The target, an ester cyclase from Bacteroidota: MSGKKLVESWFKNIDSQDFEAVGELMADEHTFHSPMSPTPIKAIEHLDMMWTMSDSFSGIHLLDQVIEDGNNVVVRGRWAGKHTREYHGIPASGKKVEFSWIDIFEIVDGKVVNEYFEMDPTSIIEQITNINTQKTQS

The starting design, a 66-residue minibinder: MFEEILEKIRNGEITLSDLTDEEREMVRVGLSIRILLKKGKKEEAKKRLRKYKGSPAYEFLREYFF

Co-folded model of the target and the binder:
Amino acid sequence: MSGKKLVESWFKNIDSQDFEAVGELMADEHTFHSPMSPTPIKAIEHLDMMWTMSDSFSGIHLLDQVIEDGNNVVVRGRWAGKHTREYHGIPASGKKVEFSWIDIFEIVDGKVVNEYFEMDPTSIIEQITNINTQKTQS
Amino acid sequence: MFEEILEKIRNGEITLSDLTDEEREMVRVGLSIRILLKKGKKEEAKKRLRKYKGSPAYEFLREYFF
């Protein structure tokens, strides 16, 4: 399976909530780097994070560009969803959320060893809580 | 129950939104335990389960896996 196909399966499995299949694509010492945590997290913590997103939002990943170079796959994409359940103490708002992201997968022997994910970490909370950040000021 | 829910999710018959809060916790924790056990990390799996001591799903998962 090519790195591109593996990464396509990765996002398909997340979007279908098949987190066992996602876990099967992780190397034993999988690391996930993101602006959501000051230090990298490991496989089970990463699965918990993905579960929380999928449980709190009805959404999907949109892969706009996929570039494979050696053991690395780079994806430029978007996530689009609706806030349908509590998220970090914030009750379901019904609001639509969309943000862009870049994700880098390091793949060795058919497993994701390291992943480097970038997005605006304020985007989700701002979209579900800040209705009028540009309210008229006196 | 645990296995049936996972199969239904994989087949697209249900989503997480169809589960009760107790079922969600049981499936999330149970799945992580199964993944750890498949990787030969039995002590890590036991440690993970102990974090949920006192939850509705704890006794079921302890008996099911250990």
């Amino acid at each position: 399976m090519s790195g591109k196909k593996l990464v396509e399966s990765w996002f398909k499995n997340i979007d279908s909530q098949d987190f066992e299949a996602v876990g099967e694509l992780m190397a034993d010492e999988h690391t996930f780097h993101s602006p959501m945590s000051p230090t990298p997290i490991k496989a089970i913590e990463h699965l918990d994070m993905m579960w929380t997103m999928s449980d709190s939002f009805s959404g999907i990943h949109l892969l706009d560009q996929v570039i494979e170079d050696g053991n690395n796959v780079v994806v430029r994409g978007r996530w689009a969803g609706k806030h349908t359940r509590e998220y970090h103490g914030i009750p379901a708002s019904g609001k639509k959320v969309e943000f862009s992201w870049i994700d880098i997968f390091e793949i060795v022997d058919g497993k994701v060893v390291n992943e480097y994910f970038e997005m605006d970490p304020t985007s989700i909370i701002e979209q579900i809580t800040n209705i009028n950040t540009q309210k008229t000021q006196s | 129950m645990f296995e049936e829910i996972l199969e239904k999710i994989r087949n697209g018959e249900i989503t997480l939104s169809d589960l009760t809060d107790e079922e969600r916790e049981m499936v999330r924790v149970g799945l992580s335990i199964r993944i750890l056990l498949k990787k030969g990390k039995k002590e890590e799996a036991k440690k993970r389960l102990r974090k949920y001591k006192g939850s509705p799903a704890y006794e079921f998962l302890r008996e099911y896996f250990f």

The target site was mostly helical and strongly acidic. Its nonpolar side chains F19, I44 and W51 lay among D18, E20, E24, D28, E29, D48 and D55. The binder engaged it mainly through helix 2, with support from helices 1 and 3 and the loops. All structures and outcomes here were computed from models of the interface, not measured. Each round made one binder mutation in the baseline, the best design up to that point.

Round 1 made S32A in helix 2, where the serine rested against target I44. The complex was predicted to be about as stable as before, so the baseline stayed. The alanine only grazed I44. Binder R28 gained hydrogen bonds to target T52 and the D48 backbone, while binder K41 lost its salt bridge to target E29, changes that may have offset each other.

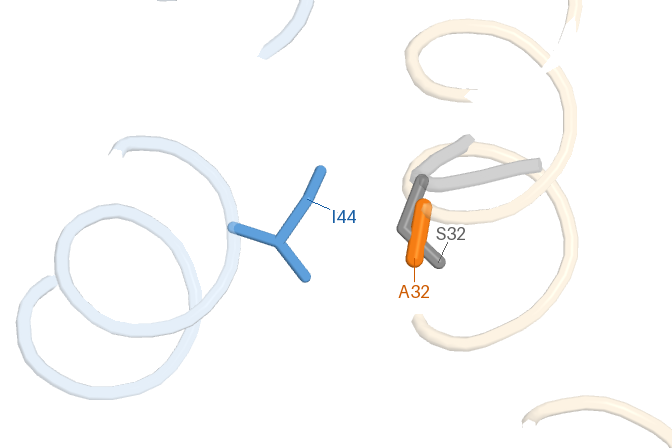
S32A beside target I44, with the old side chain in gray, the new one in orange and the target in blue. In every panel, a dashed line is a polar contact in that particular model; only those that persist from model to model count as bonds in the text.

Round 2 introduced R48Q in helix 3, replacing an arginine that touched target I44 and paired with target D48. Predicted binding was essentially unchanged, and the mutation was not kept. Glutamine lost the salt bridge and most of the I44 contact, suggesting that neither was essential.

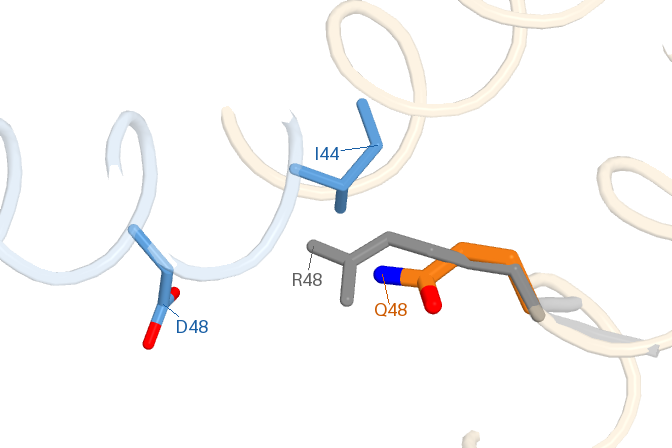
R48Q with target I44 and D48.

Round 3 changed helix 2 by R28I. The arginine had formed a salt bridge with target D48 and lain against target W51. A large impairment of modelled binding followed, and the arginine stayed. Isoleucine still met W51 but offered D48 no polar partner, a likely cost beside a charged group.

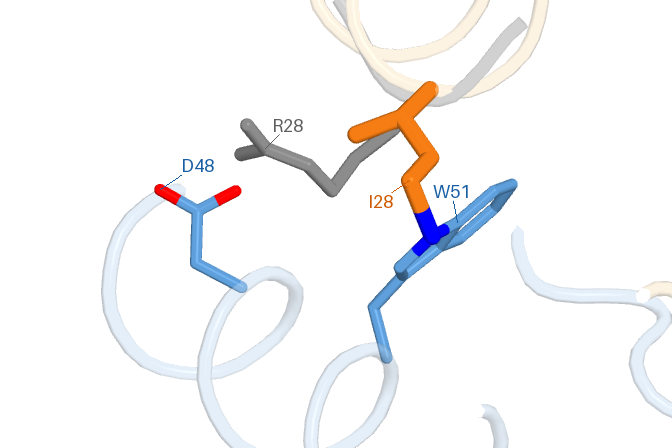
R28I with target D48 and W51.

Round 4 made K39A in helix 2, removing a lysine that hydrogen-bonded to the backbone of target M26 and paired with target D28. The complex was predicted to be more stable, and K39A entered the baseline. Alanine only brushed D28, and binder K38 also lost its salt bridges to target E20 and E24. The contacts did not explain the gain, though holding a flexible lysine in place may have cost more than its bonds returned.

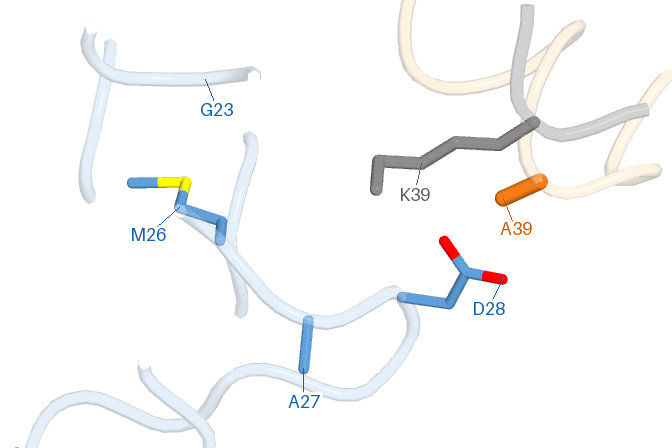
K39A with target G23, M26, A27 and D28.

Round 5 introduced L31Y into the K39A baseline, at a helix 2 leucine that sat against target F19 and E20. Computed binding remained about the same, and leucine was retained. Tyrosine kept those contacts and also reached target W51, while binder R10 lost its salt bridge to target E20. There seemed to be room for a ring, but no net reward.

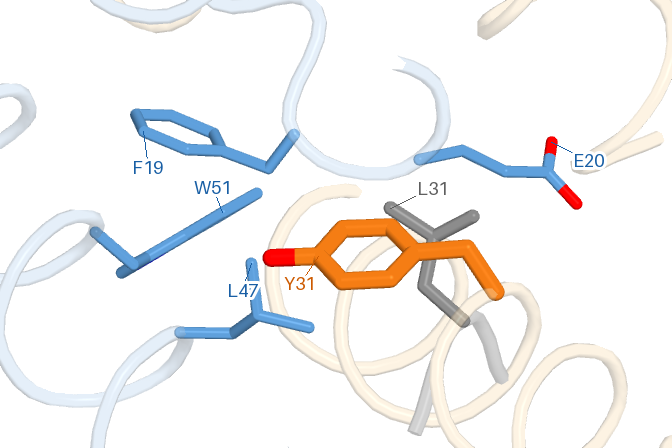
L31Y with target F19, E20, L47 and W51.

Round 6 changed helix 1 by R10N. In this baseline the arginine lay against target D18 and formed salt bridges with D18, E20 and E24. What followed was a severe loss of predicted binding, and the mutation was dropped. Asparagine hardly reached D18 or E20, and probably lacked both the length and the charge for this acidic cluster.

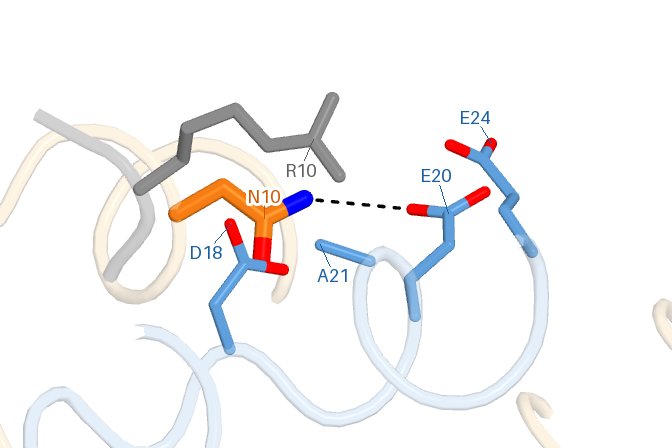
R10N with target D18, E20, A21 and E24.

Round 7 made L6M in helix 1, where the leucine had only marginal contact with target E20. The modelled complex was less stable, so the baseline held. Methionine was just as peripheral, and binder K38 gained a salt bridge to target E20, so the contacts gave no clear reason for the decline.

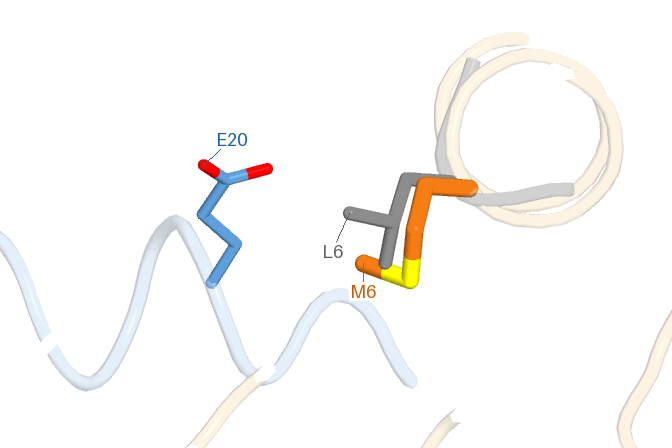
L6M with target E20.

Round 8 introduced L36V at a helix 2 leucine that leaned on target I44. Predicted binding weakened, and leucine stayed. Valine still touched I44, but binder L31 lost contact with target F19 and binder R48 lost its salt bridge to target D48. The shorter, beta-branched side chain may have altered how the helix sat.

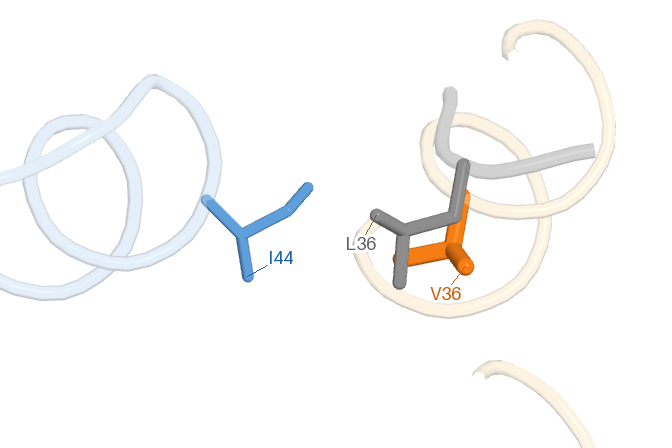
L36V with target I44.

Round 9 applied R28Q to the arginine that paired with target D48 and rested on target W51. There was no net effect on computed binding, and the baseline was unchanged. Glutamine stayed against W51 and hydrogen-bonded to both residues. Set beside R28I, this suggested that the position needed polar bonding more than a positive charge.

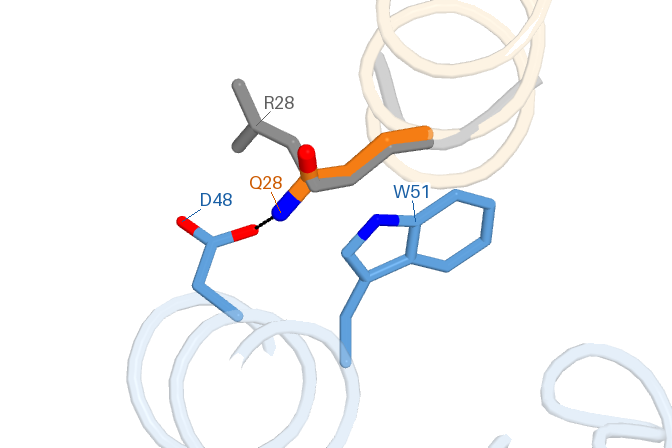
R28Q with target D48 and W51.

Round 10 made R10L, replacing the arginine that bridged target D18, E20 and E24. The complex was predicted to be far less stable, and the mutation was discarded. Leucine touched D18 but could form no salt bridges, and neighbouring binder I9 lost contact with target Q17. Nonpolar contact apparently could not stand in for the charge.

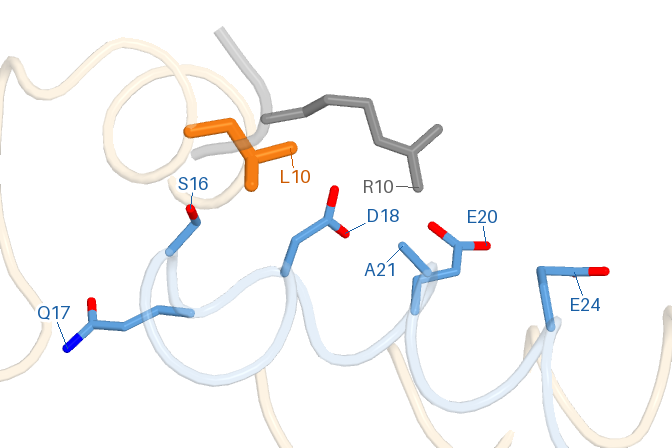
R10L with target S16, Q17, D18, E20, A21 and E24.

Round 11 introduced V27W in helix 2, where the valine sat against target W51. Modelled binding was greatly weakened, and valine was retained. Tryptophan also met W51, and contacts were even added elsewhere, which left the loss unexplained. One possibility was that the bulky ring fitted poorly in a space suited to valine.

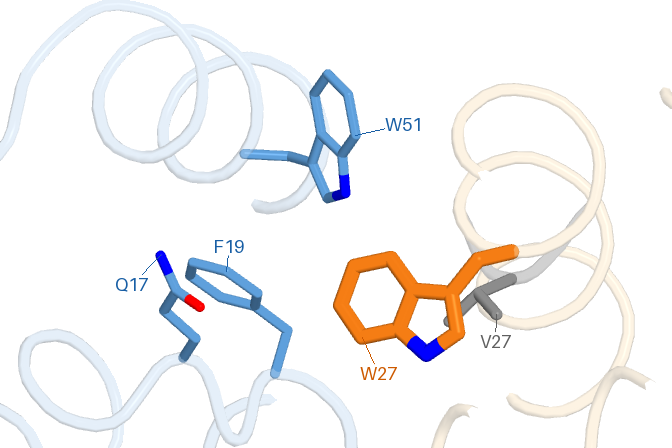
V27W with target Q17, F19 and W51.

Round 12 changed the binder by L31R, at the leucine lying against target F19 and E20. A large drop in predicted binding followed, and the baseline stood. Arginine kept F19, reached target L47 and paired with target D48, but left E20. Binder R10 and K41 lost their salt bridges to target E20 and E29, respectively. Placing a charge against a nonpolar patch probably cost more than the new pairing repaid.

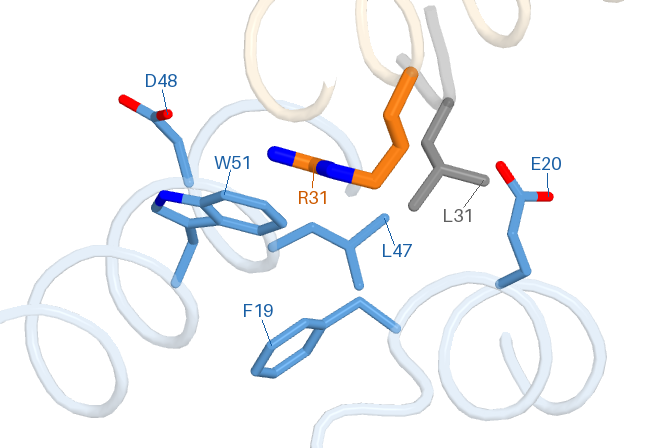
L31R with target F19, E20, L47, D48 and W51.

Round 13 made L31K at the same leucine beside target F19 and E20. The complex was predicted to be much less stable, and the mutation was rejected. The model could not place this variant reliably, so no new contacts could be read. The result was consistent with a position that disfavored positive charge.

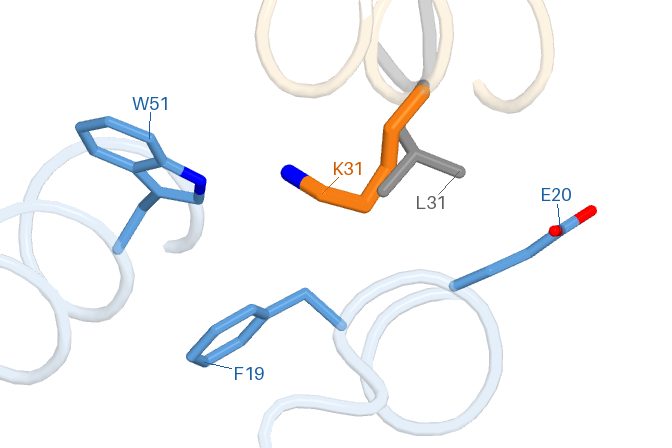
L31K with target F19, E20 and W51.

Round 14 introduced R34H in helix 2, where the arginine formed a salt bridge with target E20. Computed binding weakened sharply, and arginine stayed. Histidine made a hydrogen bond to E20 instead. Being shorter and mostly neutral, it was probably a poor substitute for a charged partner.

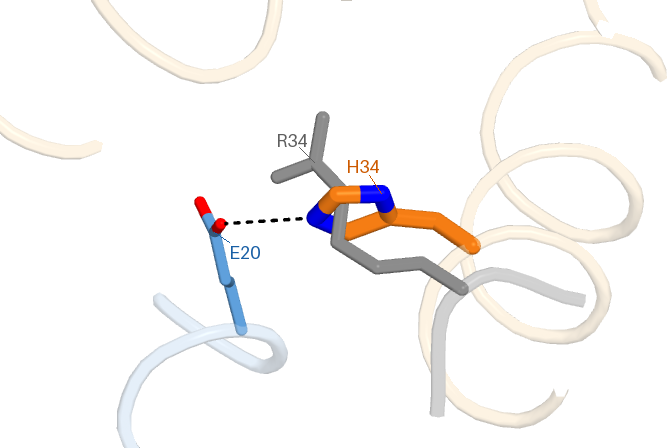
R34H with target E20.

Round 15 applied L31I to the leucine that contacted target F19 and E20. Predicted binding was enhanced, and L31I joined K39A in the baseline. Isoleucine kept the same partners, while binder R24 settled against target W51 and binder R34 against target E20. A different shape with the same nonpolar character may have seated helix 2 more snugly.

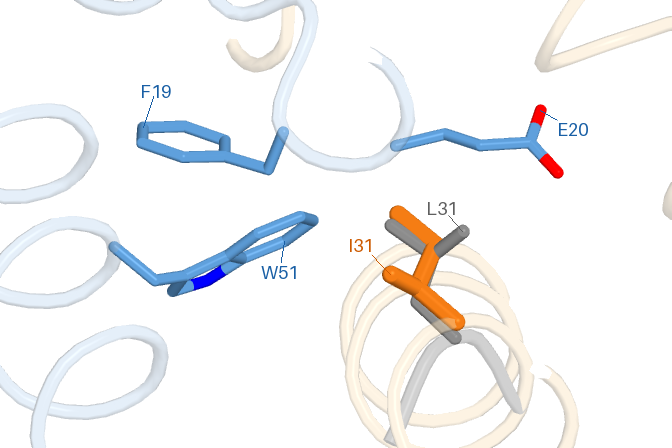
L31I with target F19, E20 and W51.

Round 16 made K47E in the K39A+L31I baseline, at a helix 3 lysine with no persistent target contact. The modelled complex was about as stable as before, and the mutation was not adopted. Glutamate did not engage the target either, which probably explained why the charge reversal was tolerated.

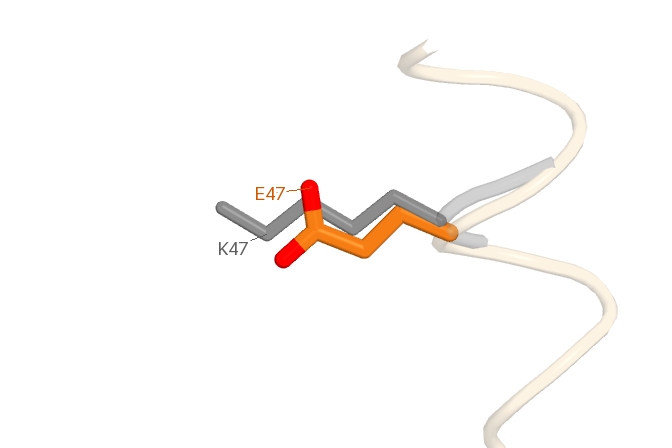
K47E, with no target residue near enough to be drawn.

Round 17 introduced R10K, where the arginine now touched target D18 and paired with D18 and E20. Predicted binding was left essentially unchanged, and arginine was kept. Lysine held only the D18 salt bridge, while binder K38 gained one to target E24. Together with R10N and R10L, this pointed to positive charge as the main requirement.

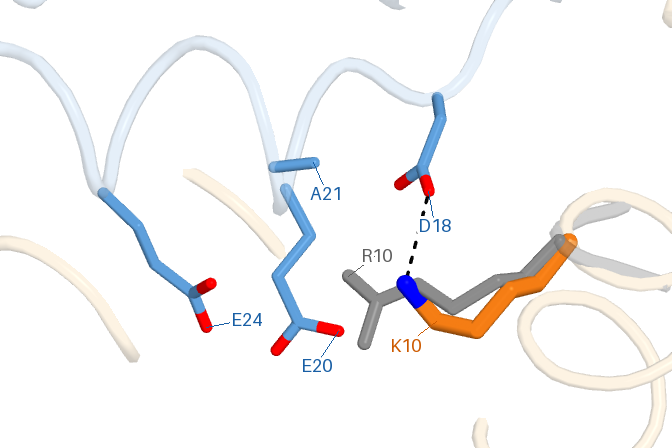
R10K with target D18, E20, A21 and E24.

Round 18 changed helix 2 by I33V, at an isoleucine that made no lasting contact with the target. No net effect on computed binding followed, and the baseline stayed. Valine likewise remained out of the interface, so the missing carbon seemed to matter little.

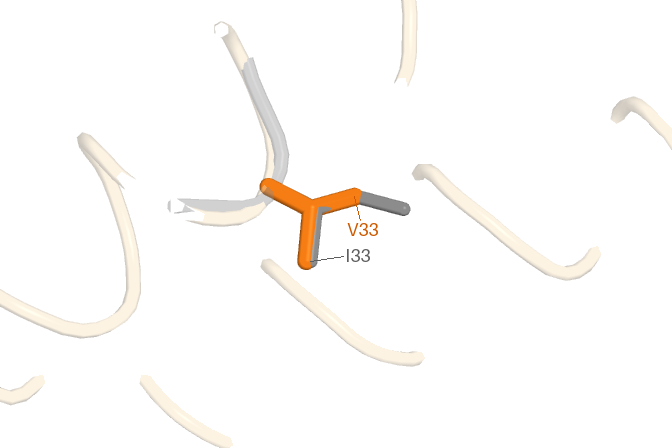
I33V, with no target residue within drawing range.

The best design overall was K39A+L31I, which had a confidently modelled interface and was predicted to bind better than the start: MFEEILEKIRNGEITLSDLTDEEREMVRVGISIRILLKAGKKEEAKKRLRKYKGSPAYEFLREYFF

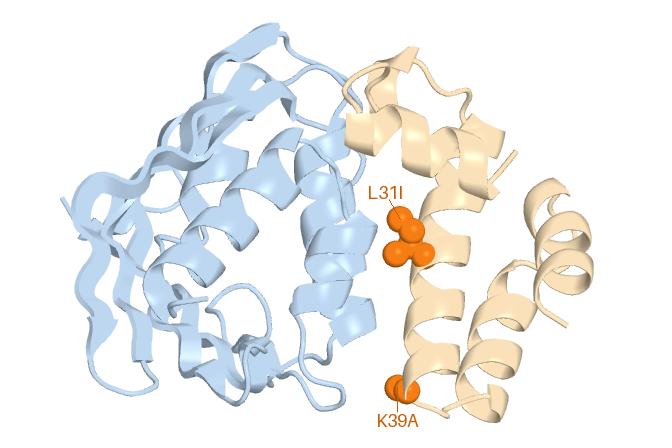
The whole final complex, with the target in pale blue, the binder in pale orange and the side chains changed by K39A+L31I as orange spheres.

For this target, the predictions favored a helix 2 with a closely fitted nonpolar face. That meant isoleucine at binder position 31 against target F19 and E20, a compact valine at 27 against target W51, and leucine at 36 against target I44. Around that face, they favored partners for particular acids: arginine or lysine at binder position 10 for target D18, arginine at 34 for target E20, and arginine or glutamine at 28 for target D48 and W51.

Not every salt bridge appeared useful, since alanine was preferred to lysine at binder position 39 and glutamine was tolerated at 48. The binder changes most strongly disfavored in the models were neutral residues at 10, positive charge at 31, tryptophan at 27, isoleucine at 28 and histidine at 34. Methionine at 6 and valine at 36 carried smaller but clear predicted costs.